# Substitutions in a nanobody against a carrier domain-containing protein

The target was a carrier domain-containing protein from a Gemmatimonadota bacterium.

Target sequence: MSDIFEKLIPIFRNVFDDDELIINETTNAEDIDEWDSLAHIRLVISIEKVFELRFTTDEISNLANVGDMAKLIMKKQTSG

Starting nanobody, numbered sequentially along the chain: QVQLVESGGGSVQAGGSLRLSCAASGVSLSDYLLGWFRQAPGKQREFVAAITDDGDRTYYADSVKGRFTITRDNAKNTMYLQMDSLKPEDTAVYYCNAFTLDDDLRILDYWGQGTQVTVSS

In silico complex, binder last:
Amino acid sequence: MSDIFEKLIPIFRNVFDDDELIINETTNAEDIDEWDSLAHIRLVISIEKVFELRFTTDEISNLANVGDMAKLIMKKQTSG
Amino acid sequence: QVQLVESGGGSVQAGGSLRLSCAASGVSLSDYLLGWFRQAPGKQREFVAAITDDGDRTYYADSVKGRFTITRDNAKNTMYLQMDSLKPEDTAVYYCNAFTLDDDLRILDYWGQGTQVTVSS
């Protein structure tokens, strides 16, 4: 889990162009003003590239916060 | 050295169709999220459509759903926007965009110079 967060931090910082951005398991779109639907798509494809995995449309629509992203990543790394 | 060049813009009457193309040079689009954006005079640039690198997922602004179709042809290093049932409110400069995250986690974000679409009643 912590190694997943270590990889998520630079992804978020680069997508939002904020090298001091802090994220945790409860961070969501209400916490980051620039997290609109385009930014969400960009985050998802960046995560897919870094972790070498693919999300389904249902999985993408059900992500509520960074903690949900990390759990989904861990699930896909262990089961495929 | 990287260039994205839009084409296919022009003037059309309401109800008509246009097909925009975005051809890339200096970069392969195959690993990029591709998108179309537009900006009308006095308005902010708005998202129109996006297509993932593998083409499996497409996204559309609500204002264009059912009327516009984004596609990509990686062999030609080109993406397209088919615009049907055009309305005067679709009048804007249309920009193509290519976005990815490189292996060093740097953003690669390229924009074309835009092509004008004018829809008259």

All structures and binding outcomes described here were computed rather than measured.

## Trial 1

The binder was modified by L to A at position 33 and D to N at position 102, and its predicted affinity fell. In CDR1, L33 had rested against the target's helical residues I41, R42 and I45. Alanine reached only I45, and the binder shifted. Position 102, in CDR3, had no stable contact either way, so the shorter side chain at 33 was the likelier cause. The starting design remained the parent, the best design so far.

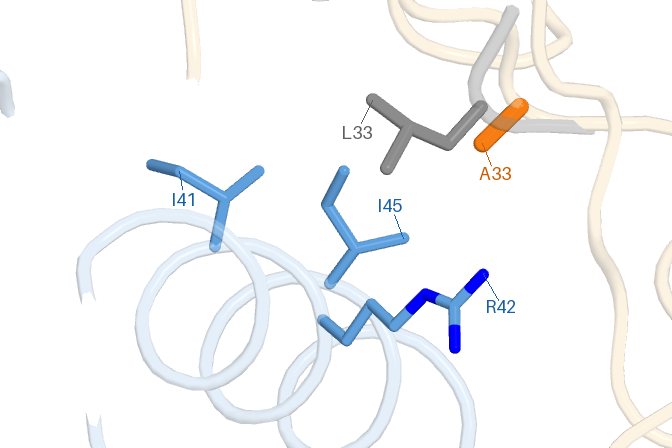
L to A at position 33, with the old side chain gray, the new one orange, and target I41, R42 and I45 blue. The close-ups each come from a single predicted structure, whose polar contacts are dashed; the description keeps to bonds found in a majority of the models.

## Trial 2

F to Q at position 99 and D to Y at position 102, when placed in the parent, appeared unfavorable to modelled binding. The CDR3 ring of F99 had lain against target R42 and I45. Glutamine hydrogen-bonded to R42 but left I45, while binder N97 lost its own bond to R42. Y102 found no lasting partner. A polar amide probably replaced the ring's nonpolar surface poorly.

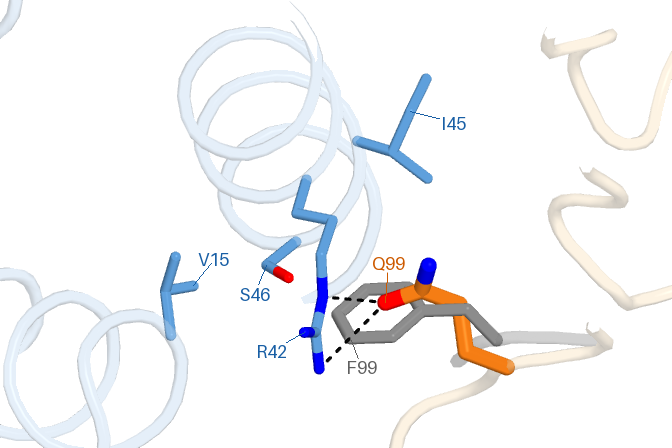
F to Q at position 99, beside target V15, R42, I45 and S46.

## Trial 3

With L to V at position 33 and D to Y at position 53 installed, the nanobody was predicted to be an inferior binder. Valine, like alanine, kept target I45 but lost I41 and R42. In CDR2, tyrosine gave up D53's salt bridge to target R54 without a stable replacement, and the binder moved. Either loss could have mattered.

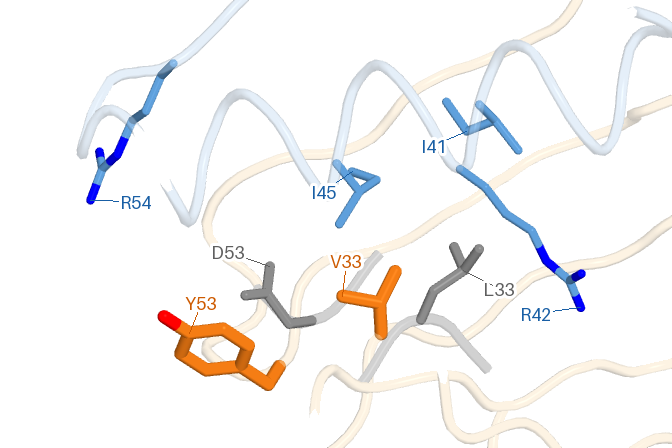
L to V at position 33 and D to Y at position 53, with target I41, R42, I45 and R54.

## Trial 4

Introducing T to P at position 52 and F to I at position 99 greatly decreased predicted affinity. T52 had only grazed target I45, whereas F99 had covered R42 and I45. The variant could not be placed reliably, so its contacts were unknown. Proline may have distorted CDR2, or branched isoleucine may have fitted badly where a flat ring had been.

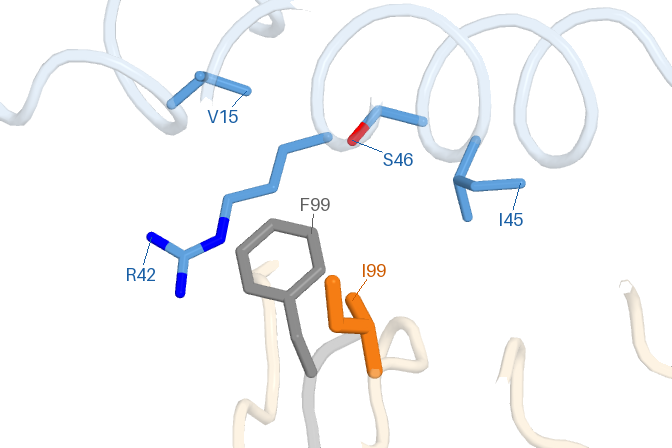
F to I at position 99, with target V15, R42, I45 and S46.

## Trial 5

For L to I at both positions 33 and 101, the computation gave weaker binding. I33 lost target I41 and R42, although I101, in CDR3, kept S46 and added K49. Binder D53 also switched its salt bridge from target R54 to K49, while binder D56 picked up R54. Isoleucine matches leucine in size, so shape may also have mattered at position 33.

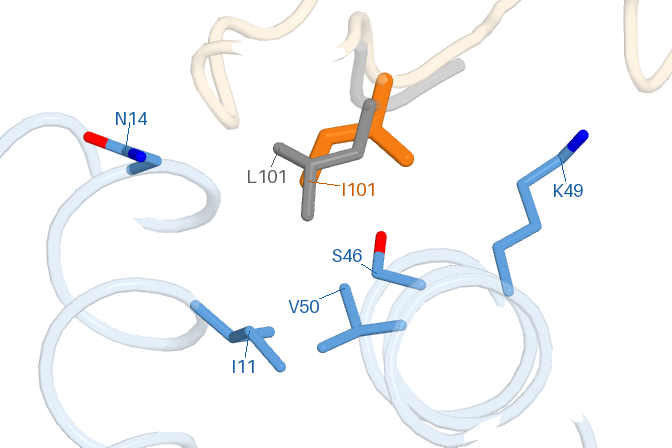
L to I at position 101, among target I11, N14, S46, K49 and V50.

## Trial 6

The binder received D to Y at position 54 and F to L at position 99, and its predicted affinity fell sharply. The substitutions removed a CDR2 carboxylate paired with target R54 and the ring lying over R42 and I45. No dependable bound arrangement emerged, and the two effects could not be separated.

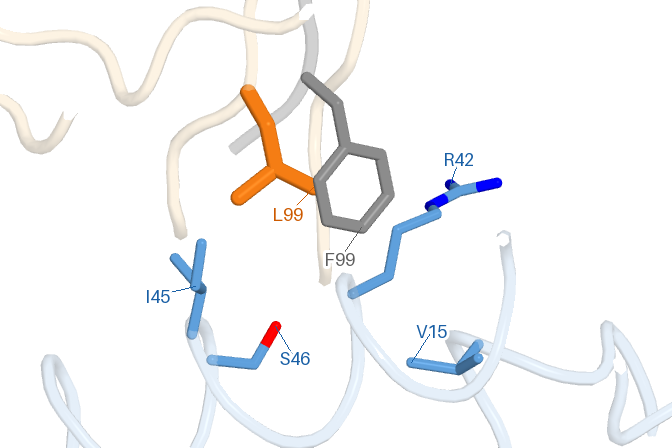
F to L at position 99, near target V15, R42, I45 and S46.

## Trial 7

Placed in the parent, D to S at position 31 and R to L at position 57 seemed unfavorable to predicted binding. Position 31 merely brushed target K49 before and after. In CDR2, R57 had formed a salt bridge with target E48 and touched I60, whereas leucine only skimmed F55. Losing the charge pair was the likely cost, since binder Y59 took over the I60 contact.

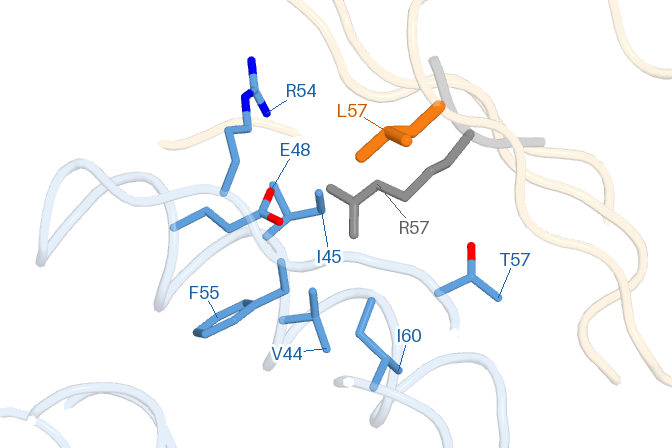
R to L at position 57, with target E48, R54, F55 and I60.

## Trial 8

With Y to F at position 59 and F to Y at position 99, the nanobody was predicted to be a roughly equivalent binder. F59, in CDR2, kept target I41 and added I60. Y99 kept R42 but lost I45, and binder T100 gained a hydrogen bond to target K49. These aromatic exchanges seemed tolerated together, but were not carried forward.

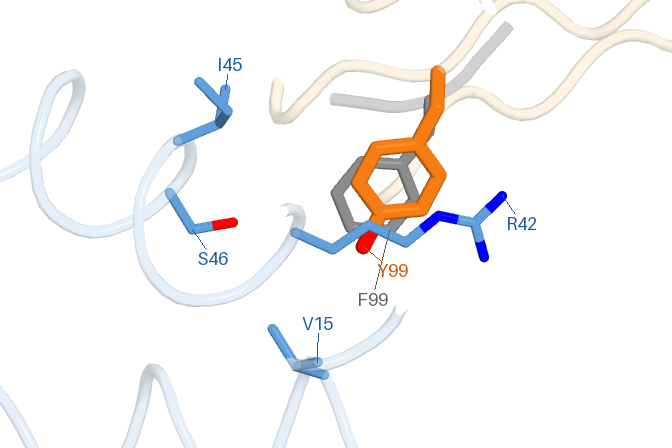
F to Y at position 99, beside target V15, R42, I45 and S46.

## Trial 9

Introducing F to E at position 99 and D to F at position 103 decreased predicted affinity severely. D103, in CDR3, had lacked a steady partner, while F99 had contacted target R42 and I45. Glutamate might pair with arginine, but it is a poor neighbor for isoleucine. That explanation stayed tentative because the complex could not be modelled with confidence.

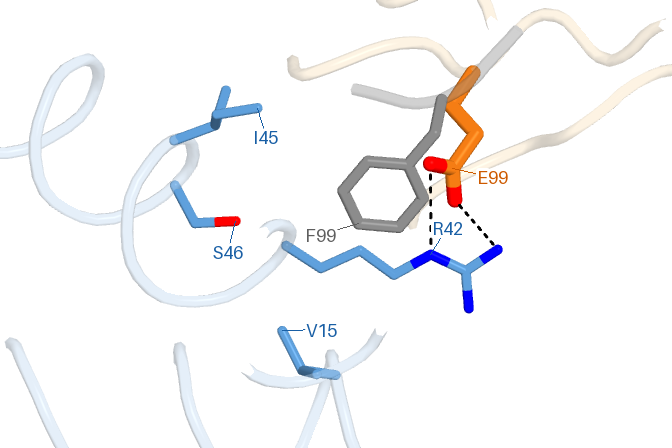
F to E at position 99, with target V15, R42, I45 and S46.

## Trial 10

F to M at position 99 and L to Y at position 101 were computed to weaken binding. Methionine held target R42 but lost I45. Y101 added a hydrogen bond to target S46 and reached K49, yet the binder shifted, separating its L33 from target I41 and its R57 from I60. The new contacts apparently did not repay that rearrangement.

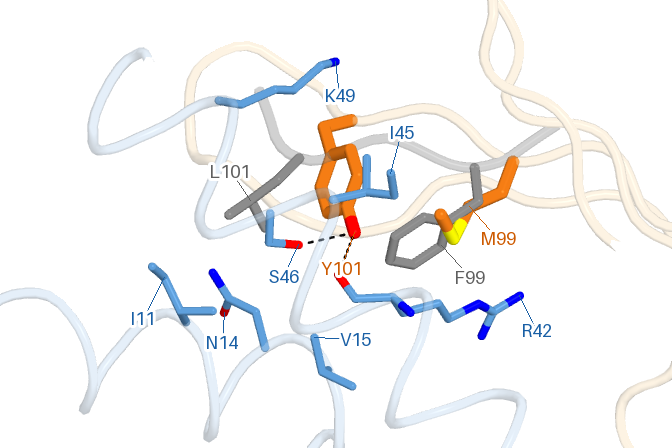
L to Y at position 101 and F to M at position 99, with target R42, I45, S46 and K49.

## Trial 11

The binder was altered by D to Y at position 53 and Y to L at position 59, and its predicted affinity rose. Position 53 traded its salt bridge to target R54 for contact with I45 and a hydrogen bond to E48, roles suited to tyrosine's ring and hydroxyl. Position 59 moved from target I41 to S37, while binder T52 settled against I41 and R57 bonded to the target's F55 backbone.

The same tyrosine had found no stable partner alongside V33 in trial 3, suggesting that its value depended on its neighbors. Both substitutions entered the new parent.

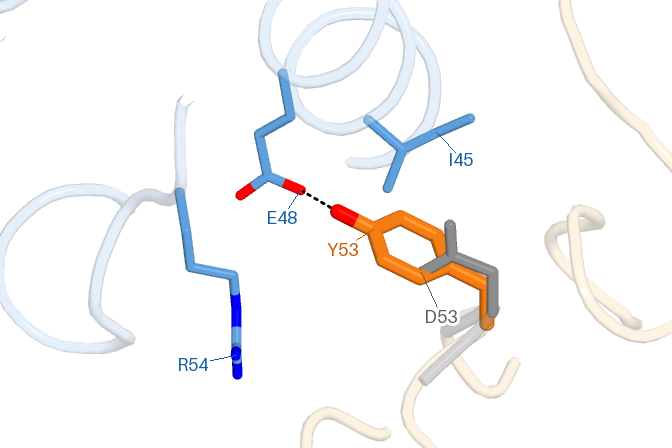
D to Y at position 53, beside target I45, E48 and R54.

## Trial 12

In this parent, L to G at position 105 and L to E at position 108 appeared unfavorable to computed binding. Both lay in CDR3. Glycine preserved the backbone hydrogen bond to target N14, and position 108 had no persistent contact in either form. The contacts did not explain the decline, though glycine may have loosened the loop.

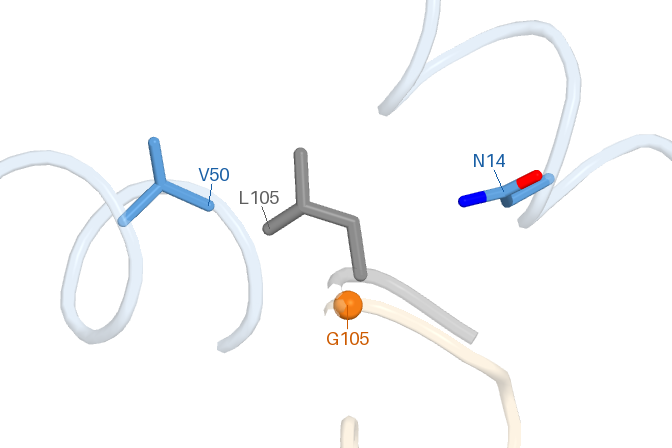
L to G at position 105, near target N14 and V50.

## Trial 13

With D to L at position 31 and I to R at position 107 installed, the nanobody was predicted to be a superior binder. Position 31 lost only a glancing contact with target K49. In CDR3, I107 had leaned on target N14 and V15; arginine hydrogen-bonded to their backbones and reached D17. Binder F99 and L101 also gained target V15 and I11, respectively. Arginine's long reach and hydrogen-bond donors plausibly outweighed repulsion from nearby target R42. Both substitutions were carried forward.

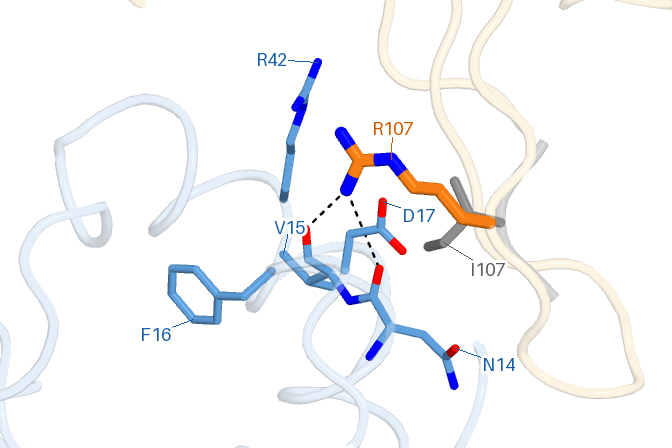
I to R at position 107, with target N14, V15, F16, D17 and R42.

## Trial 14

Introducing F to S at position 99 and R to F at position 107 greatly reduced modelled affinity. Serine abandoned target V15 and I45 and scarcely reached R42. F107 lay against R42 and I45, but could not make arginine's bonds to the N14 and V15 backbone. Supplying a ring from another position apparently could not make up for these losses.

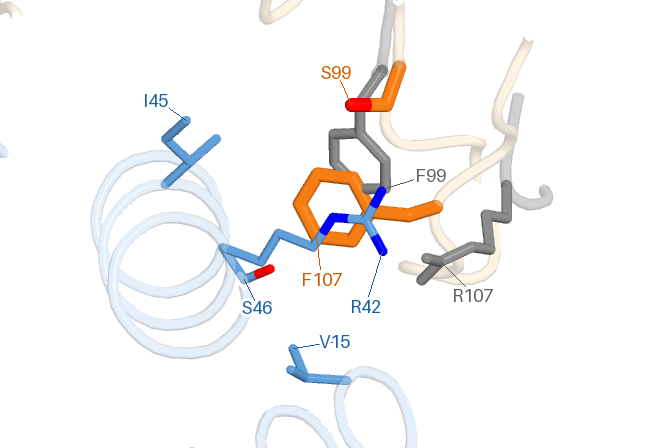
R to F at position 107 and F to S at position 99, with the old binder overlaid on the new pose, near target V15, R42, I45 and S46.

## Trial 15

For T to R at position 52 and L to Y at position 105, the calculation indicated weaker binding. R52 lost target I41 and formed a salt bridge with E48, but binder R57 lost its own bridge to E48. The new arginine also approached the target's positive R54. Y105 kept leucine's contacts and added target V50, so crowded positive charge around position 52 seemed the likelier problem.

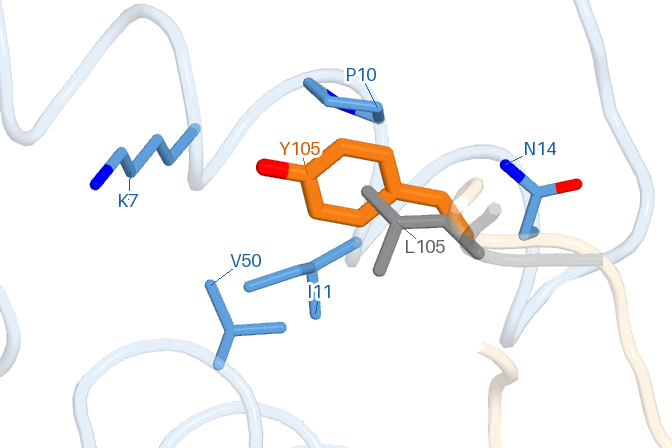
L to Y at position 105, among target P10, I11, N14 and V50.

## Trial 16

The binder took L to V at position 33 and R to H at position 57, and its expected affinity fell. Valine again lost target I41 and R42. Histidine touched target T57 and I60, but surrendered the salt bridge to E48 and the bond to the F55 backbone. Both losses echoed earlier trials, suggesting that these positions needed the reach of leucine and arginine.

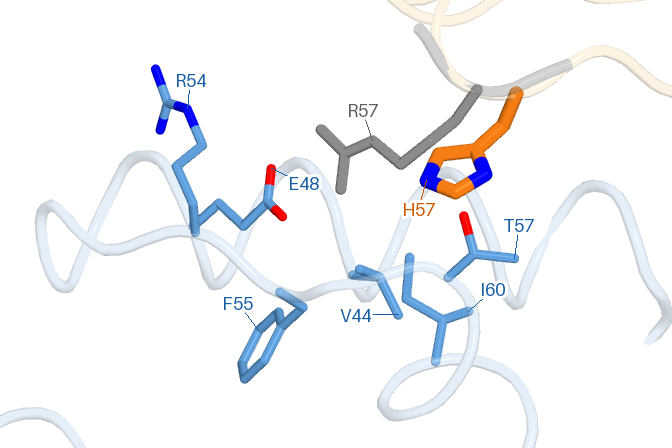
R to H at position 57, with target E48, R54, F55, T57 and I60.

## Trial 17

D to E at position 56 and F to I at position 99 seemed strongly unfavorable to predicted binding. In the parent, D56 in CDR2 had paired with target R54, and F99 had spanned V15, R42 and I45. No trustworthy placement was obtained. Because glutamate preserved the charge, and isoleucine had also featured in trial 4, suspicion fell mainly on position 99.

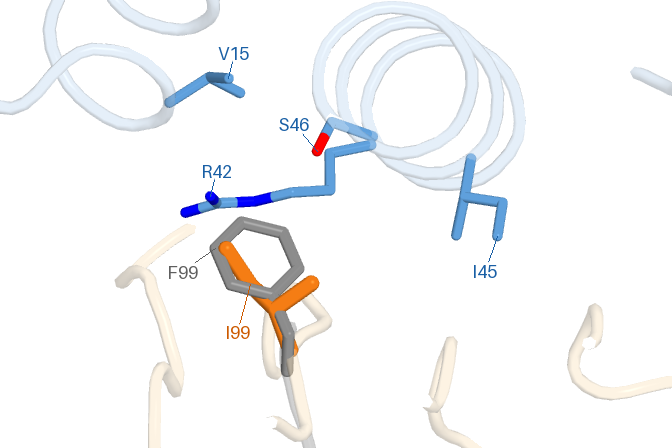
F to I at position 99, near target V15, R42, I45 and S46.

## Trial 18

With Y to R at position 53 and D to V at position 102, the nanobody was predicted to be a far poorer binder. Arginine lost tyrosine's contacts with target I45 and E48, and binder T52 also left I45. Position 102 still only grazed target K49. This pointed to the importance of Y53: a positive charge there did not secure a salt bridge to E48.

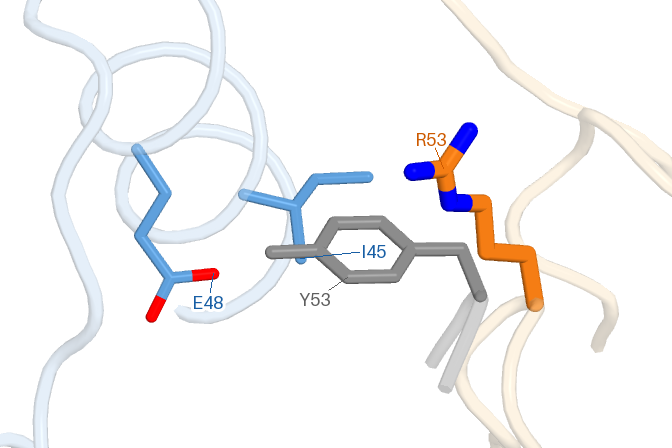
Y to R at position 53, beside target I45 and E48.

## Trial 19

Introducing F to W at position 99 and T to Q at position 100 increased predicted affinity. Tryptophan maintained contact with target V15, R42 and I45 through a broader ring. The longer glutamine hydrogen-bonded to target K49, which threonine had hardly reached, and binder D103 gained a salt bridge to that lysine. Binder L33 and N97 lost their contacts with R42. Either substitution could have driven the gain, and both were kept.

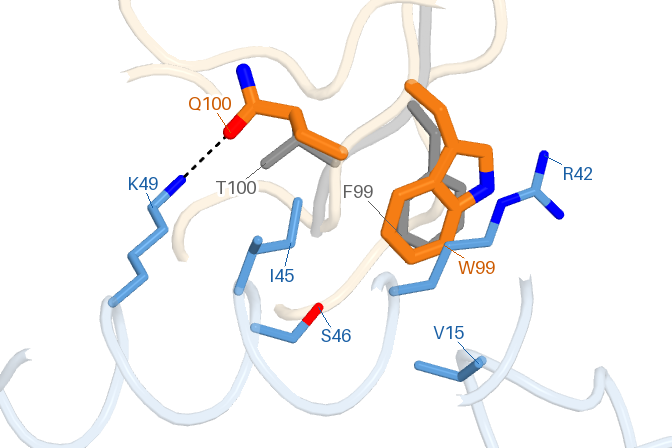
F to W at position 99 and T to Q at position 100, with target V15, R42, I45, S46 and K49.

## The final design

The best design combined the substitutions from trials 11, 13 and 19. It was predicted to bind far better than the starting nanobody, with a confidently modelled interface.

Final sequence: QVQLVESGGGSVQAGGSLRLSCAASGVSLSLYLLGWFRQAPGKQREFVAAITYDGDRTLYADSVKGRFTITRDNAKNTMYLQMDSLKPEDTAVYYCNAWQLDDDLRRLDYWGQGTQVTVSS

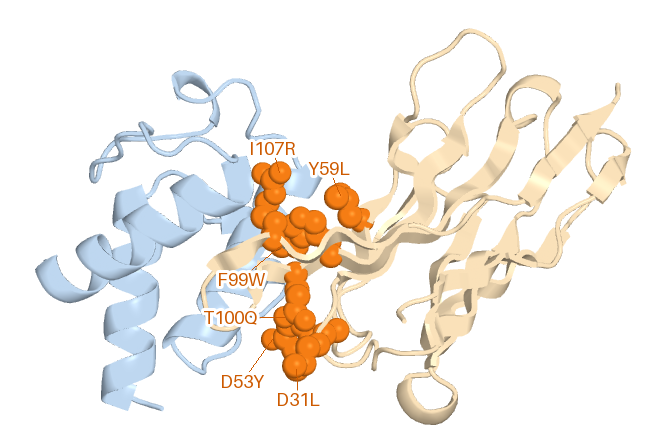
The whole final complex, with the target pale blue, the binder pale orange, and side chains that differ from the start as orange spheres.

## What this target wants from a binder

Substitutions came in pairs, so preferences at single positions remain inferences. At the center, the predictions favored an aromatic residue at binder position 99, tryptophan in the best design, over target V15, R42 and I45. They also favored leucine at 33 against I41 and I45. Framework F37 and F47, never varied, covered target L38.

In CDR2, the favored arrangement had T52 against target I41 and I45, Y53 spanning I45 and E48, and L59 beside S37 and L38. Charges were complementary: binder R57 paired with target E48, and binder D54 and D56 with target R54. In CDR3, polar Q100 and acidic D103 engaged target K49, nonpolar L101 and L105 met I11, and the long R107 reached N14 and D17.

The predictions disfavored designs with a nonaromatic residue at binder position 99, a shorter or beta-branched one at 33, arginine at 52 or 53, or a replacement for R57 or L105. Added contacts were no guarantee of better predicted binding, especially when existing ones were displaced.